The target was a bacterial anhydrase. Its binding site combined loops bearing His81, Lys82, Met98 and Ala116, strands bearing Leu131 and Leu133, and a helix that included Glu147 through Lys161.

Target sequence: MLYNLGERHVILRGEHFIAPGAAVIGSVDIGERASIWFNVVIRADNDAVIIGEESNIQDGSVLHVDDGYPIIIGRRVVIGHKVMLHSCTIGDGSLIGMNAVVLSGARIGKGCLIGANTLIPEKMEVPDGSLVLGSPGKVRRMLTDKEQQDILDGADHYVRKAALFREQLKPIV

Starting binder sequence: RDADESREEIKEQFRQMLEIGKPYGDPEEAEEIFEEFLEELDEVGDDDDALDELVVKFMIKLAQF

A model of the two together, with the target as the first chain:
């Protein structure tokens, strides 16, 4: 369900998929061919949430913002299942593994992999191309070109999956 | 760190991640991914670079789930 909140409006830039059971509230900007999956909560009641084109927010993830600290998600970003994002920036072509937590003021560069179940502390700066694991997260190494391409292929996979669901998902009545 | 202990910790972490992900996908596919992971983990032996590559490979697979 999409909700305006006073002067805070949801903006849809083009073709998209927003699953039943998702709640998208307030100043949320959704890029072309982006997808928001089941039971996702995006609450942009204090600042903006910007989601770049061909990015996906997978099932059960929660996105929330503080005043002055928007969420900015780049293009072709994969946000895994049950991710918690709070007032952070995620660069193009990055993957946030399932059940990860990214806290306020963190800045994740382009082409990064944040491993499943990783905690990114407040204000952590993650350089472009980093592999980050653990709780608290530590940069382990740089990703190879192949690993970065595999992440992009995963984002493309979700663009196709979103198109399938947009065409074929039907409620049983 | 003892290689056997590291492998057991990695196995447990991936098992926990599959359990978290199962409600969002096909449980049989999740078990197949874990079995494939275990086979490849046995093949890497003491090679730390191969272990790191394996971890990334399977994290990317889980993200497509």
């Amino acid at each position: 369900m999409l909700y305006n909140l006073g002067e805070r409006h949801v903006i849809l830039r083009g073709e998209h998929f927003i699953a039943p059971g998702a709640a998208v509230i307030g100043s949320v900007d959704i890029g072309e061919r982006a997808s928001i999956w089941f039971n996702v909560v995006i609450r942009a009641d204090n600042d903006a949430v910007i989601i770049g084109e061909e990015s996906n927010i997978q099932d059960g993830s929660v996105l929330h913002v503080d005043d002055g600290y928007p969420i900015i998600i780049g293009r072709r970003v994969v946000i895994g299942h049950k991710v918690m994002l709070h007032s952070c920036t995620i660069g193009d072509g990055s993957l946030i593994g399932m059940n990860a937590v990214v806290l306020s003021g963190a800045r994740i560069g382009k082409g990064c992999l944040i491993g499943a179940n990783t905690l990114i502390p407040e204000k952590m700066e993650v350089p472009d191309g980093s592999l980050v694991l653990g709780s608290p997260g530590k940069v382990r190494r740089m990703l190879t070109d192949k690993e970065q391409q595999d992440i992009l292929d995963g984002a493309d996979h979700y663009v196709r999956k979103a198109a399938l669901f947009r065409e074929q998902l039907k409620p049983i009545v | 760190r003892d290689a056997d202990e590291s492998r057991e910790e990695i196995k447990e972490q991936f098992r926990q991640m599959l359990e978290i992900g199962k409600p969002y996908g096909d449980p049989e596919e999740a078990e197949e991914i874990f079995e494939e992971f275990l086979e490849e983990l046995d093949e890497v032996g003491d090679d730390d670079d191969a272990l790191d590559e394996l971890v990334v490979k399977f994290m990317i697979k889980l993200a497509q789930f």

The binder was a 65-residue, three-helix miniprotein. Met17, Ile20 and Tyr24 of its first helix lay against the target's loops, while Val56, Met59, Ile60, Ala63 and Gln64 of its third helix spanned the strands, loops and helix. All structures, and all verdicts on whether binding rose, fell or held, were computed rather than measured. Each round mutated the baseline, the best design up to that point.

Round 1 combined Tyr24→His with Ala63→Arg, and computed binding went down. The binder's Tyr24 had rested on target Asp59, His81 and Lys82, and its Ala63 on target Leu95, with a backbone hydrogen bond to Gln58. The mutant could not be placed reliably, so its contacts offered no explanation. Both mutations were dropped.

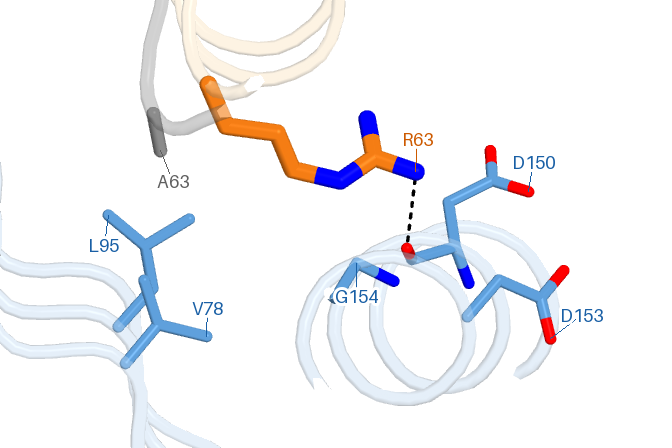
Ala63→Arg near target Val78, Leu95 and Asp150, with the old side chain gray, the new one orange and target residues blue. The close-ups each come from a single predicted structure, whose polar contacts are dashed; only those that persist from model to model count as bonds in the text.

In round 2, Gln13→Tyr and Gly21→Met together were predicted to boost binding. Gln13 had lacked a stable partner, whereas tyrosine lay against target Ala116 and hydrogen-bonded to its backbone. Methionine turned a glancing contact with target Met98 into proper packing. Either could have helped by covering more surface, and both entered the baseline.

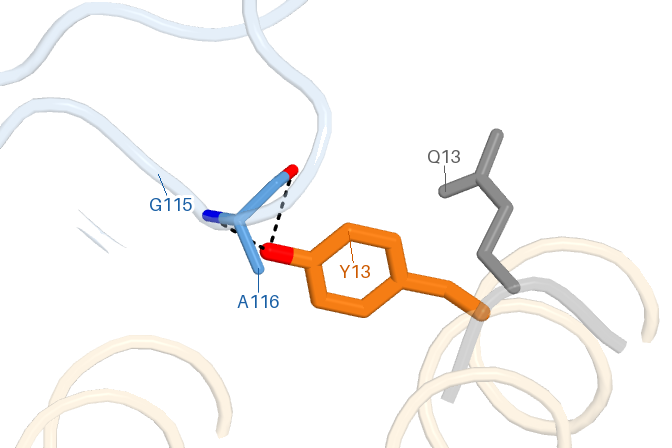
Gln13→Tyr beside target Gly115 and Ala116.

Ile20→Phe, in round 3, left predicted affinity about level. The ring kept isoleucine's contacts with target Met98 and Asn99 and also reached Lys82. The position apparently had room for a larger hydrophobic group without rewarding it, so Ile20 stayed.

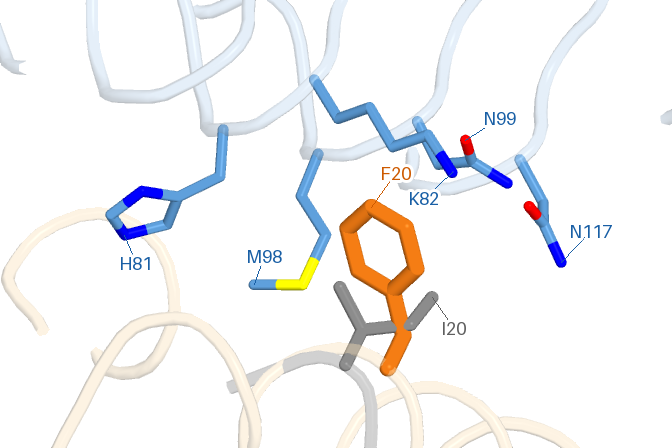
Ile20→Phe among target Lys82, Met98 and Asn99.

Round 4 tested Tyr13→Ala, and predicted affinity fell. Alanine lost both the packing and the hydrogen bond at target Ala116, and binder Met59 lost touch with target Leu113. This single mutation showed that the tyrosine contributed in its own right, probably by offering a ring and a hydroxyl together. It was retained.

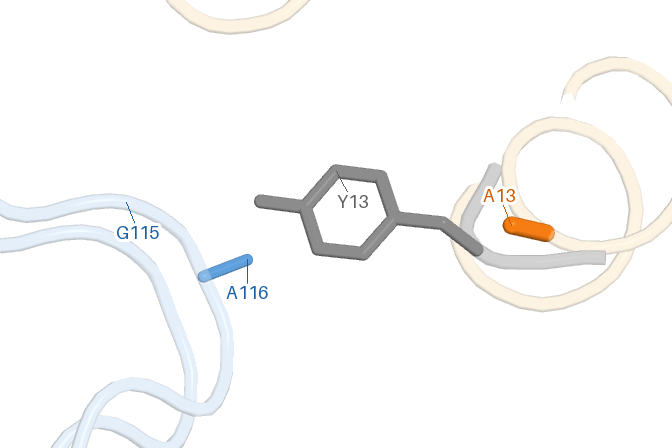
Tyr13→Ala beside target Gly115 and Ala116.

With Tyr24→His alone in round 5, computed binding hardly moved. The smaller ring held on to target His81 but gave up Asp59 and Lys82, and binder Met59 drew away from target Gly115. Tyr24 stayed. This tolerance cast suspicion on Arg63 in round 1, although the baseline had changed since then.

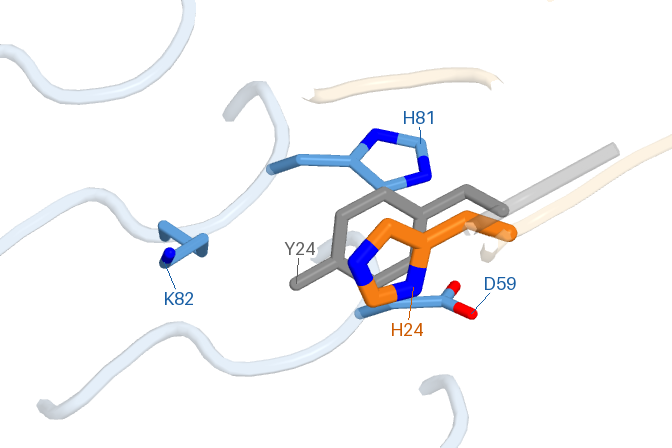
Tyr24→His near target Asp59, His81 and Lys82.

Round 6 introduced Asp52→Ile, which was predicted to preserve binding. Aspartate had only grazed target Arg141, and isoleucine merely brushed Leu131, Arg140 and Arg141. A hydrophobic group seemed to find little to bury at this rim, and it was not adopted.

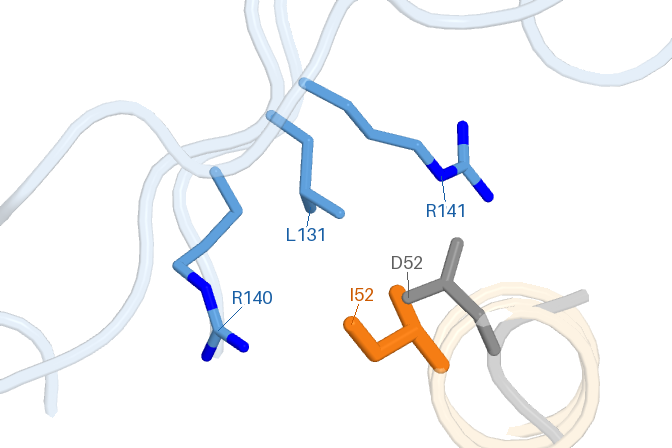
Asp52→Ile near target Leu131, Arg140 and Arg141.

Round 7 paired Val56→Lys with Met59→Ser, for no appreciable change in predicted affinity. Lysine kept valine's contacts with target Leu113, Leu131 and Glu147 and formed a salt bridge to the last, but approached the like charge of Arg141. Serine surrendered methionine's contacts with target Leu113 and Leu133, stayed on Gly115 and hydrogen-bonded to the Ala116 backbone, while binder Tyr13 lost its own bond there. Gains and losses may have cancelled, and neither mutation was kept.

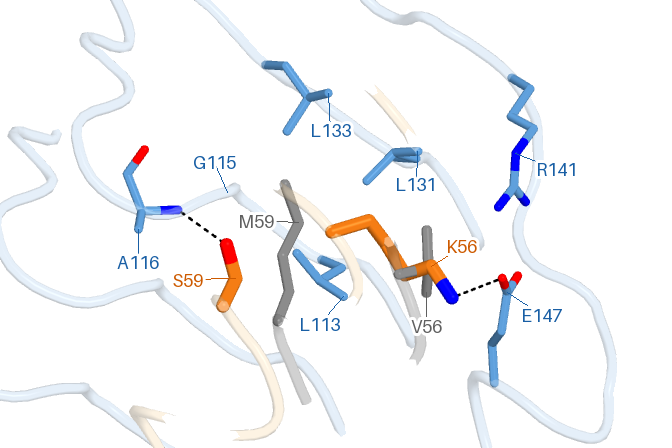
Val56→Lys and Met59→Ser among target Leu113, Ala116, Arg141 and Glu147.

Met59→Asn, in round 8, was predicted to stabilize the complex. Asparagine let go of target Leu133 but still packed against Leu113 and Gly115, and it hydrogen-bonded to the Ala116 backbone. Binder Met21, Val55 and Leu62 gained contacts with target His81, Leu133 and Met98, respectively. A compact amide plausibly suited the exposed backbone while letting its neighbors settle closer, and unlike serine it left the Tyr13 bond intact. Asn59 joined the baseline.

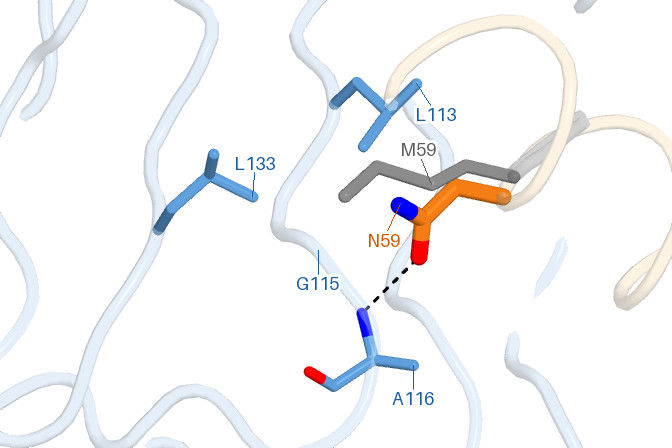
Met59→Asn among target Leu113, Gly115, Ala116 and Leu133.

In round 9, Glu39→Arg had essentially no effect on computed binding. Neither residue, on the binder's second helix, made lasting contact with the target, which probably explained why reversing the charge mattered so little. Glu39 remained.

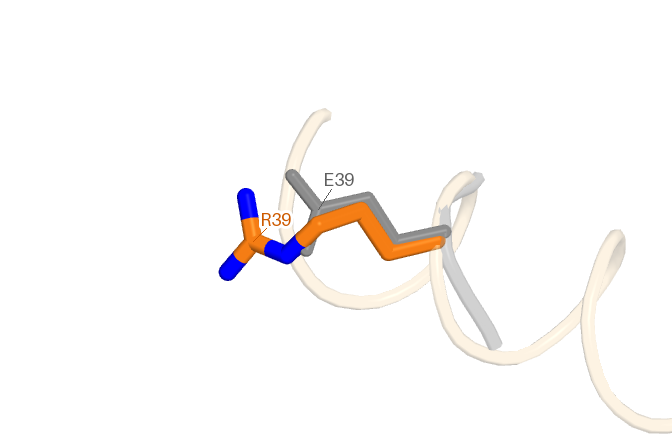
Glu39→Arg, with no target residue close enough to be drawn.

Round 10 brought Tyr24→Gly and Ala63→Leu, and predicted affinity fell sharply. Glycine abandoned target Asp59, His81 and Lys82, and it is also a poor helix former. Leucine touched target Val78 and Gly154 as well as Leu95, but the backbone hydrogen bond to Gln58 disappeared. The missing ring, crowding at position 63 or both could have been responsible. The pair was discarded.

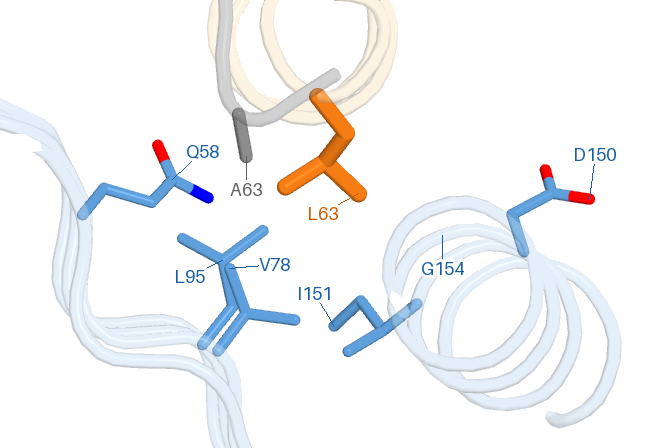
Ala63→Leu among target Gln58, Val78, Leu95 and Gly154.

Computed binding held steady with Glu53→Arg in round 11. Both side chains only skimmed target Arg141 and Glu147, and binder Met21 slipped off target His81. With opposite charges loosely in reach, this edge of the site seemed to prefer neither sign. The baseline was unchanged.

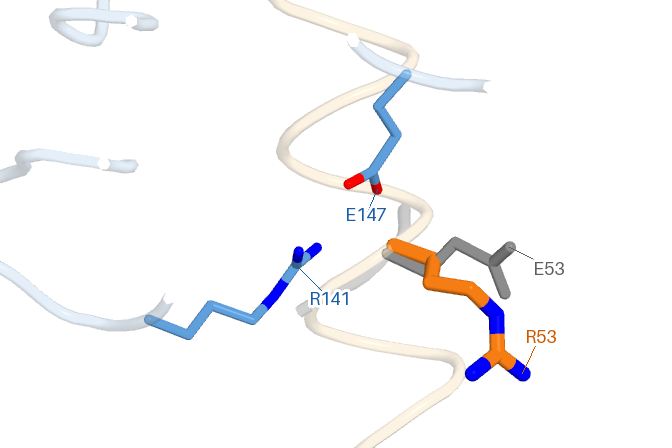
Glu53→Arg near target Arg141 and Glu147.

Round 12 combined Tyr13→Gln with Gln64→Glu and was predicted to impair binding. Glutamine lost the tyrosine's hold on target Ala116 and only grazed Asn117. Glu64 stayed against target His157, added Gly154 and made its backbone hydrogen bond to Lys161 instead of His157. Binder Met21 and Tyr24 both left target His81. Losing Tyr13 was a likely cause, given round 4, but the glutamate's share could not be separated. Neither mutation was carried forward.

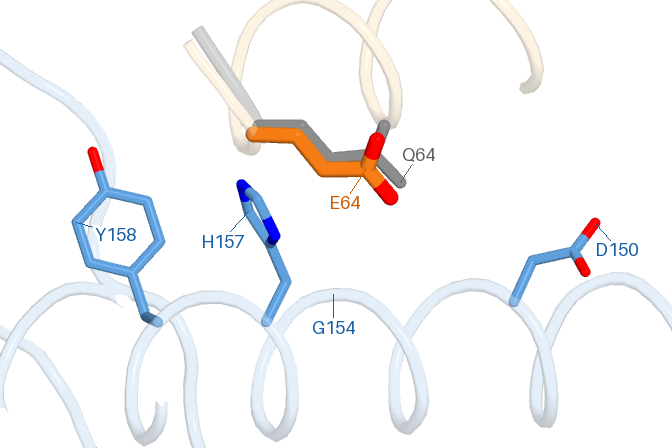
Gln64→Glu near target Gly154, His157 and Tyr158.

Ile60→Leu, in round 13, made little difference to predicted affinity. Both isomers lay against Asp150 and Ile151 of the target's helix, suggesting that a hydrophobic group of this size served whatever its branching. Ile60 was kept.

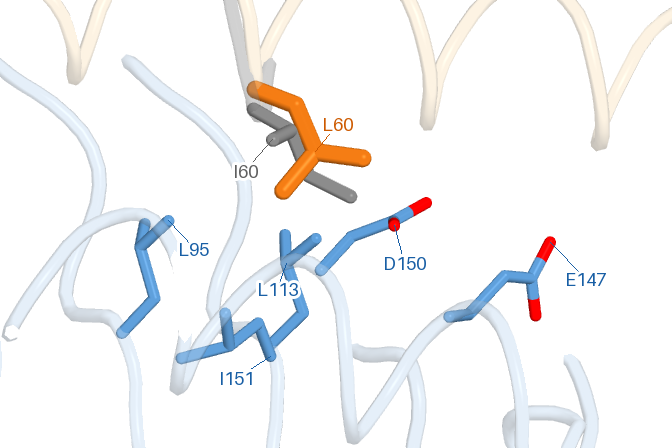
Ile60→Leu near target Leu113, Asp150 and Ile151.

In round 14, Asn59→Tyr was predicted to destabilize the complex severely. The ring touched target Leu113, Gly115, Ala116 and Leu133, but the hydrogen bond to Ala116 was gone and binder Val55 no longer reached Leu133. Flexible methionine had been accommodated without that bond, so rigid bulk was probably part of the problem. Asn59 stayed.

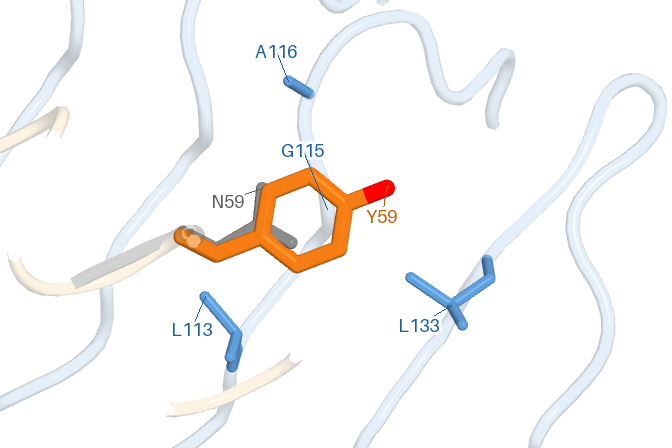
Asn59→Tyr among target Leu113, Gly115, Ala116 and Leu133.

Round 15 made the mutation Val56→His, and computed binding went down steeply. Valine had nestled against target Leu131, Leu143 and Glu147, whereas histidine kept Glu147 and traded those two leucines for Leu113. Lysine had been tolerated here alongside Ser59, so size or polarity alone seemed an insufficient explanation. A stiff polar ring may have fitted where a pliable chain had, only far less well. Val56 was retained.

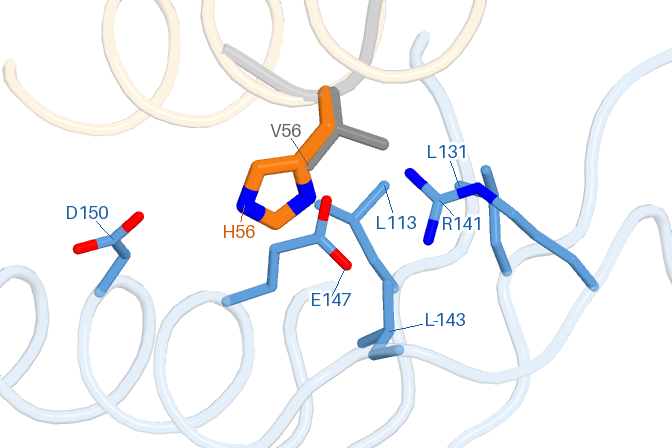
Val56→His among target Leu113, Leu131, Leu143 and Glu147.

With Leu62→Tyr in round 16, predicted affinity rose. Both side chains packed against target Met98, and binder Met17 lost a contact with target Asn117, so the contacts did not account for the gain. Aromatic rings often pair favorably with methionine sulfur, which was one possible reason. Tyr62 was adopted.

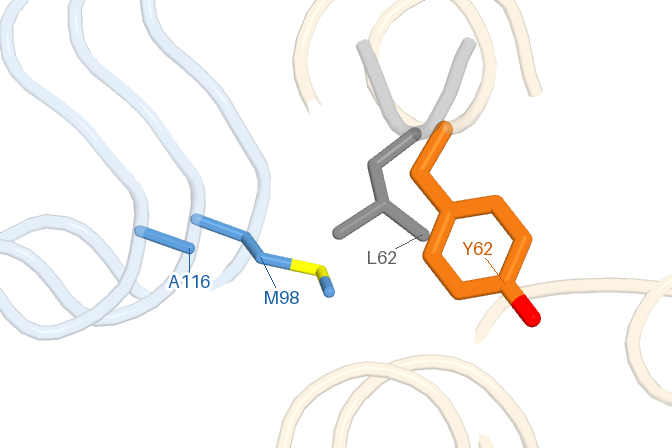
Leu62→Tyr beside target Met98 and Ala116.

The best design thus carried Gln13→Tyr, Gly21→Met, Met59→Asn and Leu62→Tyr. Its interface was modelled with confidence, and its predicted binding was far stronger than that of the starting design.

Final binder sequence: RDADESREEIKEYFRQMLEIMKPYGDPEEAEEIFEEFLEELDEVGDDDDALDELVVKFNIKYAQF

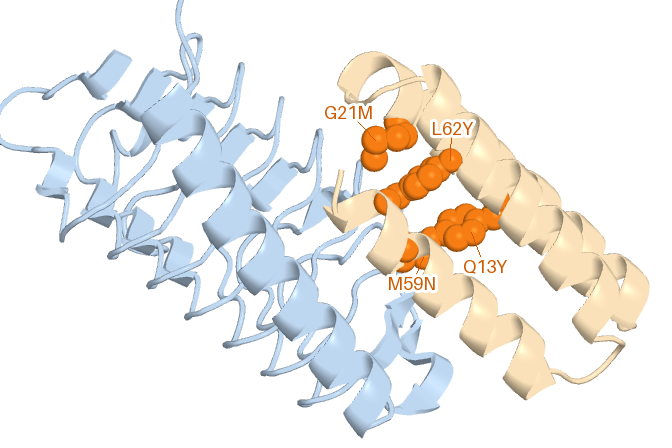
The whole final complex, with the target pale blue, the binder pale orange and side chains that differ from the start shown as orange spheres.

The predictions favored a binder that hydrogen-bonded to the backbone of target Ala116 from both sides of its own interface, through tyrosine at position 13 and a compact amide at 59. They also favored covering target Met98 with binder Met17, Ile20, Met21 and Tyr62, although Met21 was never tested alone. Aliphatic side chains suited binder positions 55, 56 and 60, which faced the target's strand leucines and Ile151, and either tyrosine or histidine served at 24, against target His81. Alanine at 63 went with backbone hydrogen bonds from the binder's last residues to target Gln58, His157, Tyr158 and Lys161.

The clearest things to avoid were rigid rings at binder positions 56 and 59 and the removal of Tyr13. Enlarging Ala63 and placing glycine at 24 were also suspect, though tested only in paired mutations. Altering charge at 39, 52 or 53 brought no predicted benefit, even though binder Asp52 formed a salt bridge with target Arg140 in the final model.